Mutating a minibinder against a YCII-related domain-containing protein

The target is a YCII-related domain-containing protein, or possibly one domain of it: MRVMVMVKATPSSEAGAMPDGQLLADMGRYNEELVKAGVMLAGEGLHPSSRGVRVRFSGSTRTVTDGPFTETHELVAGFWLWQVRSMEEAIEWVRRCPNPMPEDSEIEIRPVFEAEDFGPEFTPELREQEERLRQTLASRG

The starting design is a 69-residue minibinder: SMSAWQMFFQFSALLARFRAEVERRRRNGEDLEEALEYFLRLIADGLDLSEDQFEAAREVMEEIIEEVR

The two are predicted to dock like this:
């Protein structure tokens, strides 16, 4: 199964704080373990929400709002995409993660939809086509 | 400017490359410390690390050498 692993923002990450040497080292070791285990499919950091934009959809209206945004614990500072055997495995990997922030923080784990989640309209031909596309994107990345 | 999370992933990618090079040198009987000097230069040039961050990066890379040795 694939999971989206979202590191929630904090006041420090929204302020653009940089890691100290110990955190850099600990996160480097942790990410290397993820790669060696074949768990990490992707991982990216995000800029603070002050560099972000929201577009609100309301009927035919499109309203653009520049950051920063409130509700910091709902914002994302960074993310991974993982390949794991189960949610229990994903939780265990996250338990081993160093706290990525200089303060209390939170990581959210969310399963990604798989072919079997789409129901009977998702034919064998469509499953094969999606798999070829996914493999193509992975080989380019 | 680089975010903290971008620095984490770039450093991890460099560690993976460094481990592969150290393993290759060990198999071939080549100097492992020469790889350390080269990769420390890549890190210093590419990541704009503070002194504290650079010393921590060196420590991790030295650990990798001892694991492979």
């Amino acid at each position: 199964m694939r999971v989206m692993v979202m590191v929630k923002a904090t006041p420090s990450s929204e302020a653009g704080a940089m890691p100290d040497g110990q955190l850099l080292a600990d996160m480097g070791r942790y990410n290397e373990e993820l790669v060696k285990a074949g768990v990490m499919l992707a991982g990216e950091g995000l800029h603070p929400s002050s560099r972000g934009v929201r577009v609100r959809f309301s009927g035919s209206t499109r309203t653009v709002t520049d950051g920063p945004f409130t509700e910091t614990h709902e914002l994302v500072a960074g993310f991974w995409l993982w390949q794991v055997r189960s949610m229990e495995e994903a939780i265990e990997w996250v338990r081993r993660c160093p706290n990525p922030m200089p303060e209390d923080s939170e990581i959210e784990i969310r399963p990604v939809f798989e072919a079997e989640d789409f129901g009977p309209e998702f034919t064998p031909e469509l499953r094969e086509q999606e798999e070829r596309l996914r493999q193509t994107l992975a080989s380019r990345g | 400017s680089m975010s903290a999370w971008q620095m984490f992933f770039q450093f991890s990618a460099l560690l993976a490359r460094f481990r592969a090079e150290v393993e290759r040198r060990r198999r071939n009987g080549e100097d492992l410390e020469e790889a350390l000097e080269y990769f420390l230069r890549l890190i210093a040039d590419g990541l704009d690390l503070s002194e504290d961050q650079f010393e921590a990066a060196r420590e991790v890379m030295e650990e990798i050498i001892e694991e492979v040795r």

Every structure and every effect on binding described here is a computational prediction rather than a measurement.

What does L15F do to the starting design, where the binder's L15, in helix 1, rests against the target's G28? The mutation is predicted to be strongly deleterious, and the binder can no longer be placed reliably. Glycine leaves the target's helical backbone exposed, and a rigid ring probably has too little room against it.

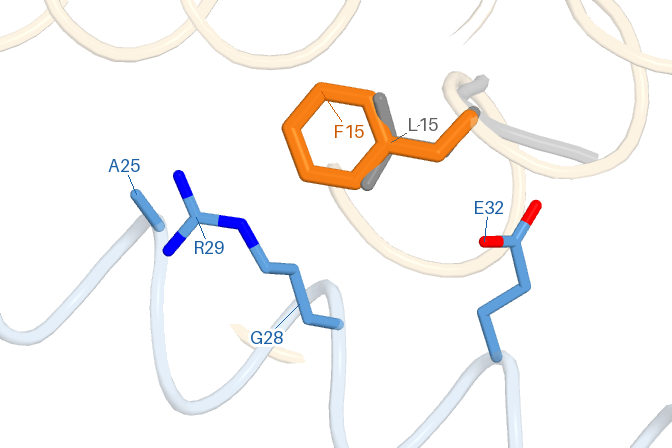
L15F beside target A25, G28, R29 and E32, with the old side chain in gray, the new one in orange and target residues in blue. Throughout, dashed lines are the polar contacts of just the one model drawn; the text goes by what most predictions agree on, which may be fewer bonds.

How does S3K fare, in a binder loop that only grazes target M18, G45 and L46? It is predicted to be harmful. The lysine reaches target H47, but binder F9 loses target M40, so the longer side chain may nudge helix 1 out of position.

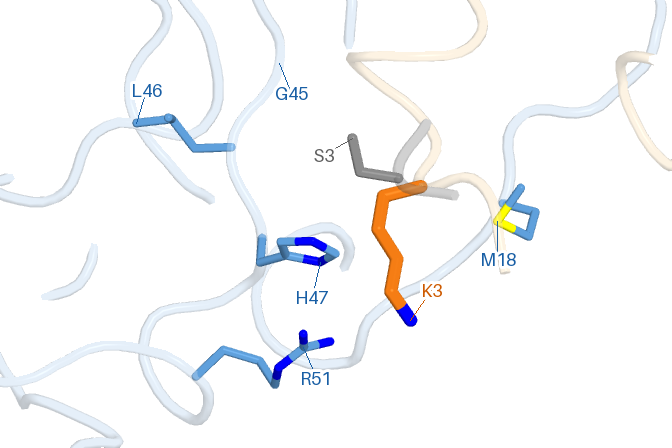
S3K with target M18, G45, L46, H47 and R51.

Binder R19, in helix 1, forms a salt bridge with target E32 while sitting near the positive K36, so what happens with R19N? The change is predicted to be very harmful. Asparagine offers E32 only a hydrogen bond, and binder M7 loses target P19. The charge pair seems to be worth more than relief from K36.

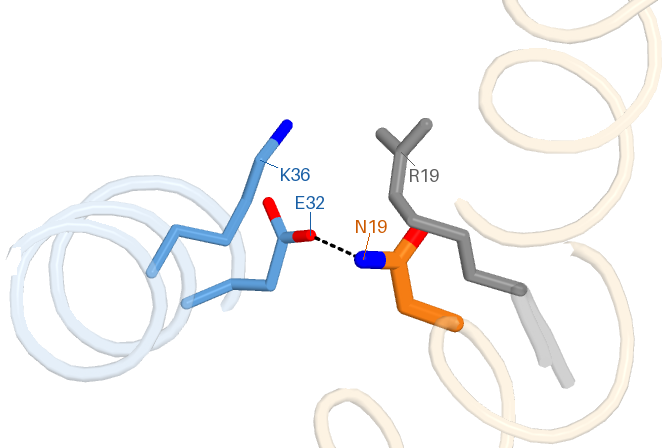
R19N near target E32 and K36.

What about A4D, where a helix 1 alanine lies against target P19? This design is predicted to be deleterious. Aspartate touches target M18 as well as P19, while binder F9 loses target M40. Holding a charge against nonpolar side chains probably costs more than the added contact returns.

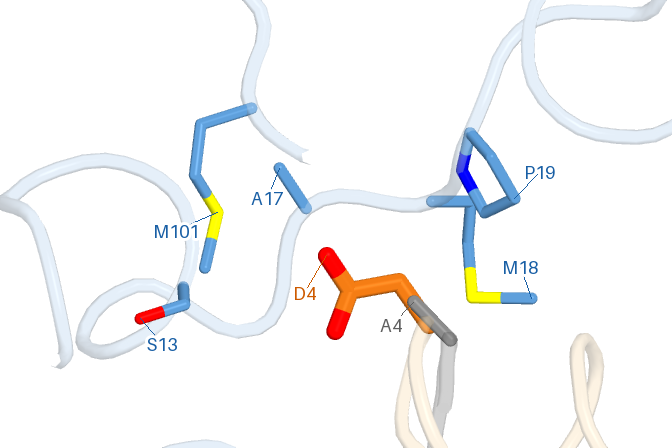
A4D among target S13, A17, M18, P19 and M101.

In helix 3, what follows from E63L, at a glutamate that forms a salt bridge with target R29? Leucine here is predicted to be harmful. It hardly reaches R29, which now pairs with binder E67 but also lies near the positive binder R19. Binder S12 meets target G28 and loses its hydrogen bond to N31. The replacement bridge apparently does not make up for the original.

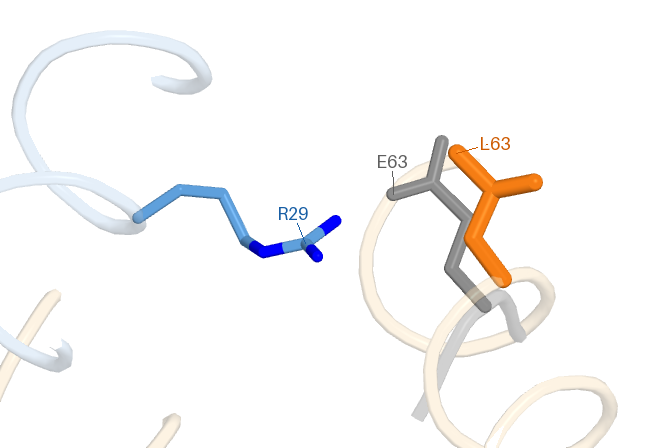
E63L opposite target R29.

And if the same R29 partner becomes serine, in E63S? That too is predicted to be deleterious. Serine hydrogen bonds to target R29, which again sits near binder E67 and R19, and binder S12 bonds to the backbone of target G28. Both substitutions point to a preference for negative charge at position 63.

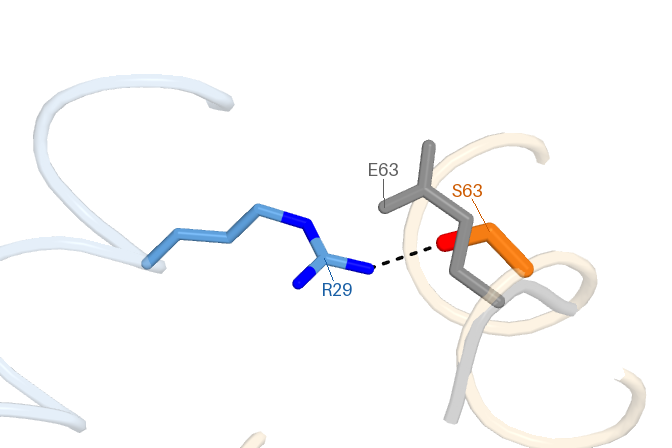
E63S opposite target R29.

What is the effect of F11L, where a helix 1 ring spans target L24 and G28? It is predicted to be harmful. Leucine keeps only L24, binder M7 loses target P19, and binder S12 loses its hydrogen bond to target N31. The broader ring likely covers this stretch of helix better.

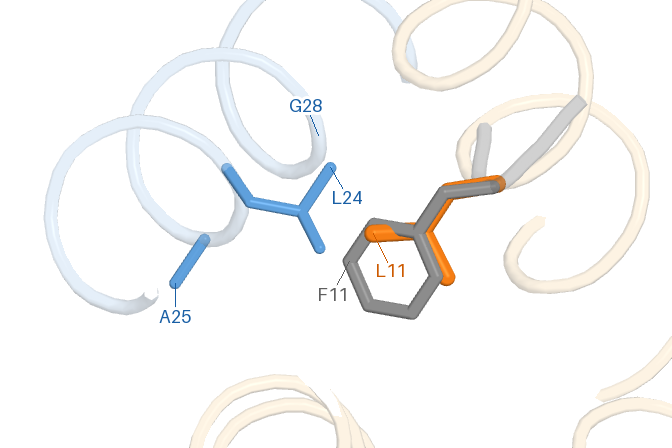
F11L with target L24, A25 and G28.

How do M7D, F11Y and E63L behave together, given that binder M7 nestles against target M18, P19 and L24, F11 against L24 and G28, and E63 pairs with R29? The combination is predicted to be severely deleterious, and no dependable bound structure emerges. A charge in the nonpolar patch is a plausible cause, but E63L is already unfavorable alone and the effects cannot be separated.

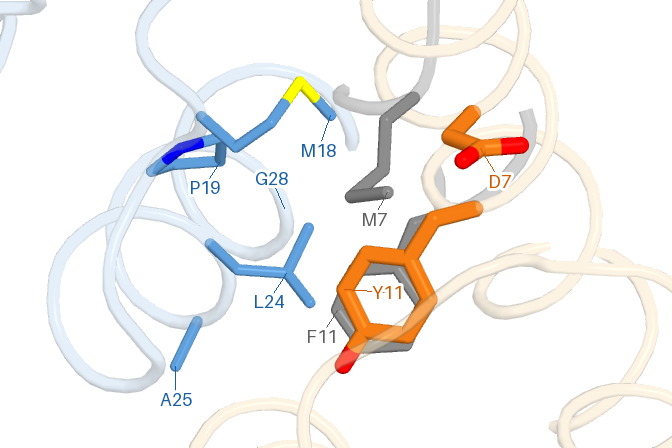
M7D and F11Y, laid onto the earlier design's pose, with target M18, P19, L24, A25 and G28.

What comes of F9D, R19V and V60F? Binder F9 contacts target N31, M40, G43, E44 and W80, R19 pairs with target E32, and V60 in helix 3 leans on target A25 and R29. Together the mutations are predicted to be highly harmful, leaving the binder's placement uncertain. A buried charge, a missing salt bridge and crowding could each contribute.

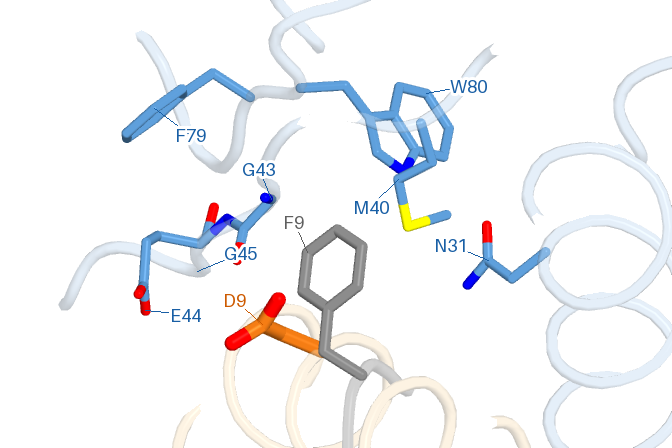
F9D amid target N31, M40, G43, E44 and W80.

Back at the binder leucine facing target G28, how does L15H do? Histidine is predicted to be strongly deleterious, with no trustworthy arrangement of the complex. As with phenylalanine, a flat ring seems a poor match for this close approach.

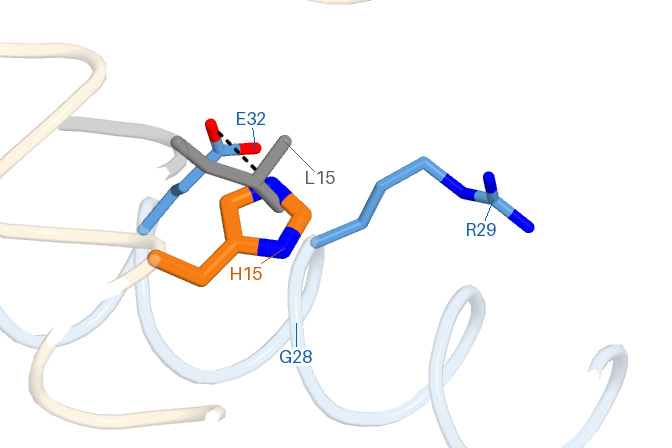
L15H beside target G28, R29 and E32.

What if S1N, L15I and Q53N come together? Binder S1 skims target H47 and R51, and L15 meets target G28. In helix 3, Q53 touches target G21 and L24 and hydrogen bonds to the P19 backbone. This set is predicted to be very harmful. N1 still skims H47, I15 adds target E32, and N53 bonds to the backbones of P19 and G21 while keeping L24. Binder F9 loses target M40, but the contacts do not explain so large a drop.

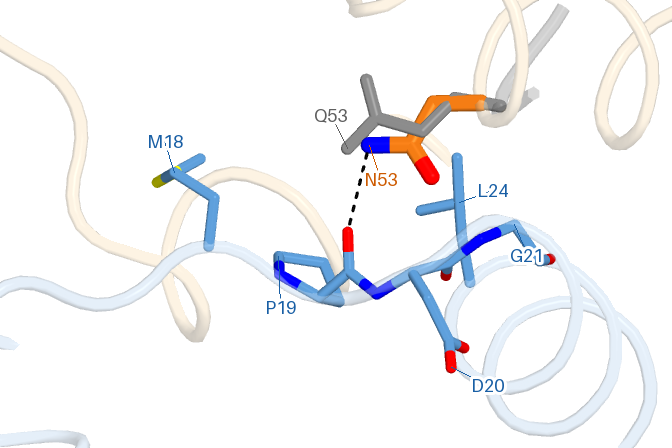
Q53N with target M18, P19, D20, G21 and L24.

What does A56G do, at a helix 3 alanine that sits against target G21? It is predicted to be beneficial, and this design replaces the start as the current lead. Glycine only brushes target G21 and A25, but binder E59 now forms a salt bridge with target R29, I64 meets target E32 and R19 meets target K36. Binder S12 gives up its hydrogen bond to target N31. Removing the methyl group may let helix 3 settle more snugly.

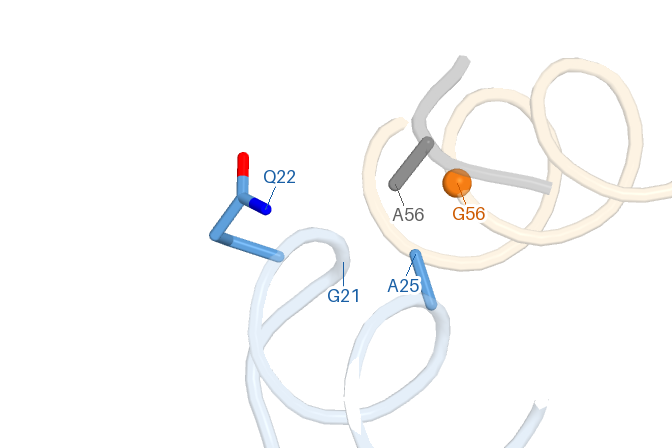
A56G near target G21, Q22 and A25.

With G56 carried forward, how does E59K fare, reversing the charge of a partner of target R29? The reversal is predicted to be deleterious. Lysine finds no lasting partner, and the contacts of binder I64 with target E32 and binder R19 with target K36 fall away, although binder F9 picks up target N31. Attraction to R29 has probably turned into repulsion.

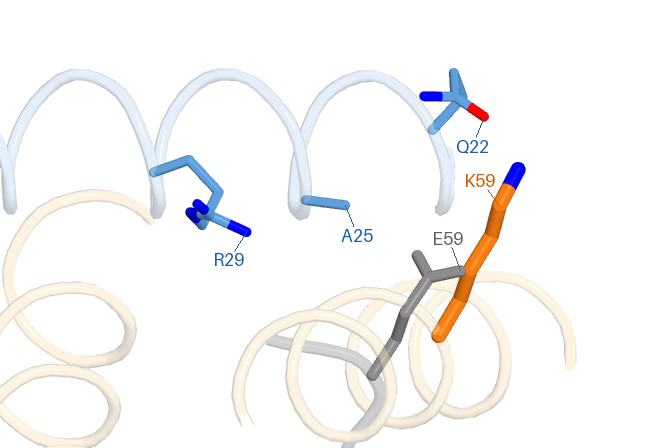
E59K with target Q22, A25 and R29.

What about F9M, where the current lead's ring lies on target G43, E44 and W80? Methionine is predicted to be helpful and is kept. It touches the same residues, while binder W5 gains target E44 and loses A77, and binder D52 comes near the like-charged target D20. A flexible side chain may fit this surface more easily, though the contacts alone do not settle why.

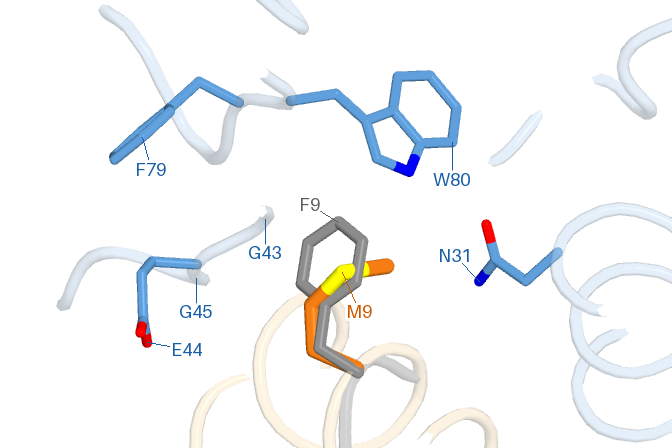
F9M among target N31, G43, E44, G45, F79 and W80.

How do M9L, Q53E and E59I change things? Binder M9 covers target G43, E44 and W80, Q53 bonds to the backbone of target P19 and touches L24, and E59 pairs with target R29. The trio is predicted to be strongly deleterious. L9 loses W80, E53 loses the backbone bond, and I59 scarcely reaches R29. Any of these might matter: leucine is shorter than methionine, glutamate lacks glutamine's hydrogen bond donor, and isoleucine has no charge.

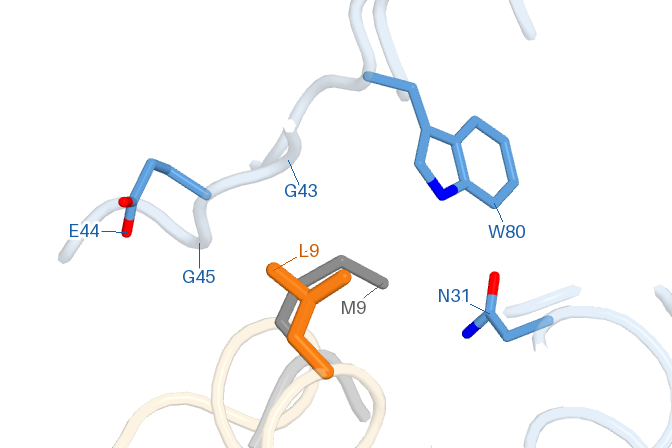
M9L with target N31, G43, E44, G45 and W80.

What results from W5M, F8Y and G46A? In helix 1, binder W5 sits among target V7, M27, E44, G45, G78, W80 and P100 and bonds to the E44 backbone, while F8 lies against target P19, L23, L24 and M27. Binder G46, in helix 2, has no consistent target contact. The combination is predicted to be beneficial and becomes the current lead. M5 touches target V7, A77 and G78. Y8 keeps the ring's contacts and adds target P100, including a hydrogen bond to its backbone, and binder L15 gains target E32. A46 remains off the interface, where alanine may steady its helix. The tyrosine hydroxyl is an appealing explanation, but no mutation here is tested alone.

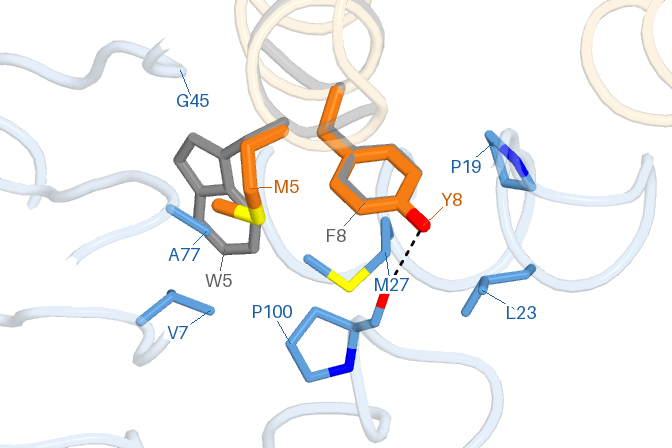
W5M and F8Y with target V7, P19, L23, M27, G45, A77 and P100.

The best design overall carries W5M, F8Y, F9M, G46A and A56G, which together are predicted to be highly beneficial relative to the start, with a confidently modelled interface. Its sequence is: SMSAMQMYMQFSALLARFRAEVERRRRNGEDLEEALEYFLRLIADALDLSEDQFEGAREVMEEIIEEVR

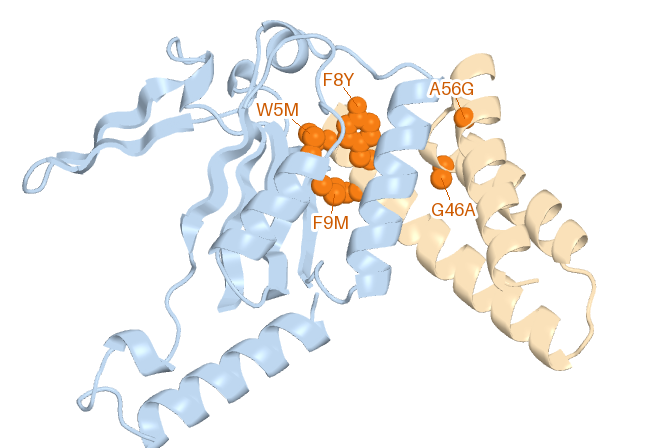
The whole final complex, with the target in pale blue, the binder in pale orange and the side chains that differ from the start as orange spheres.

The predictions favor a binder whose helix 1 presents a largely nonpolar face. That means methionine at 9 reaching target W80, methionine at 7 and phenylalanine at 11 around target L24, and leucine at 15 against target G28. Methionine at 5 and a tyrosine at 8 that bonds to target P100 are favored as a set with alanine at 46. Around this core, the preferred designs match charges, with binder R19 facing target E32 and binder E59 and E63 facing target R29. They also keep glutamine at 53 for the backbone of target P19, and glycine at 56, where helix 3 passes target G21.

The same predictions argue against rings at binder position 15, leucine at 11, lysine at 3, aspartate along the nonpolar face, and removing or reversing the charges that meet target R29 and E32.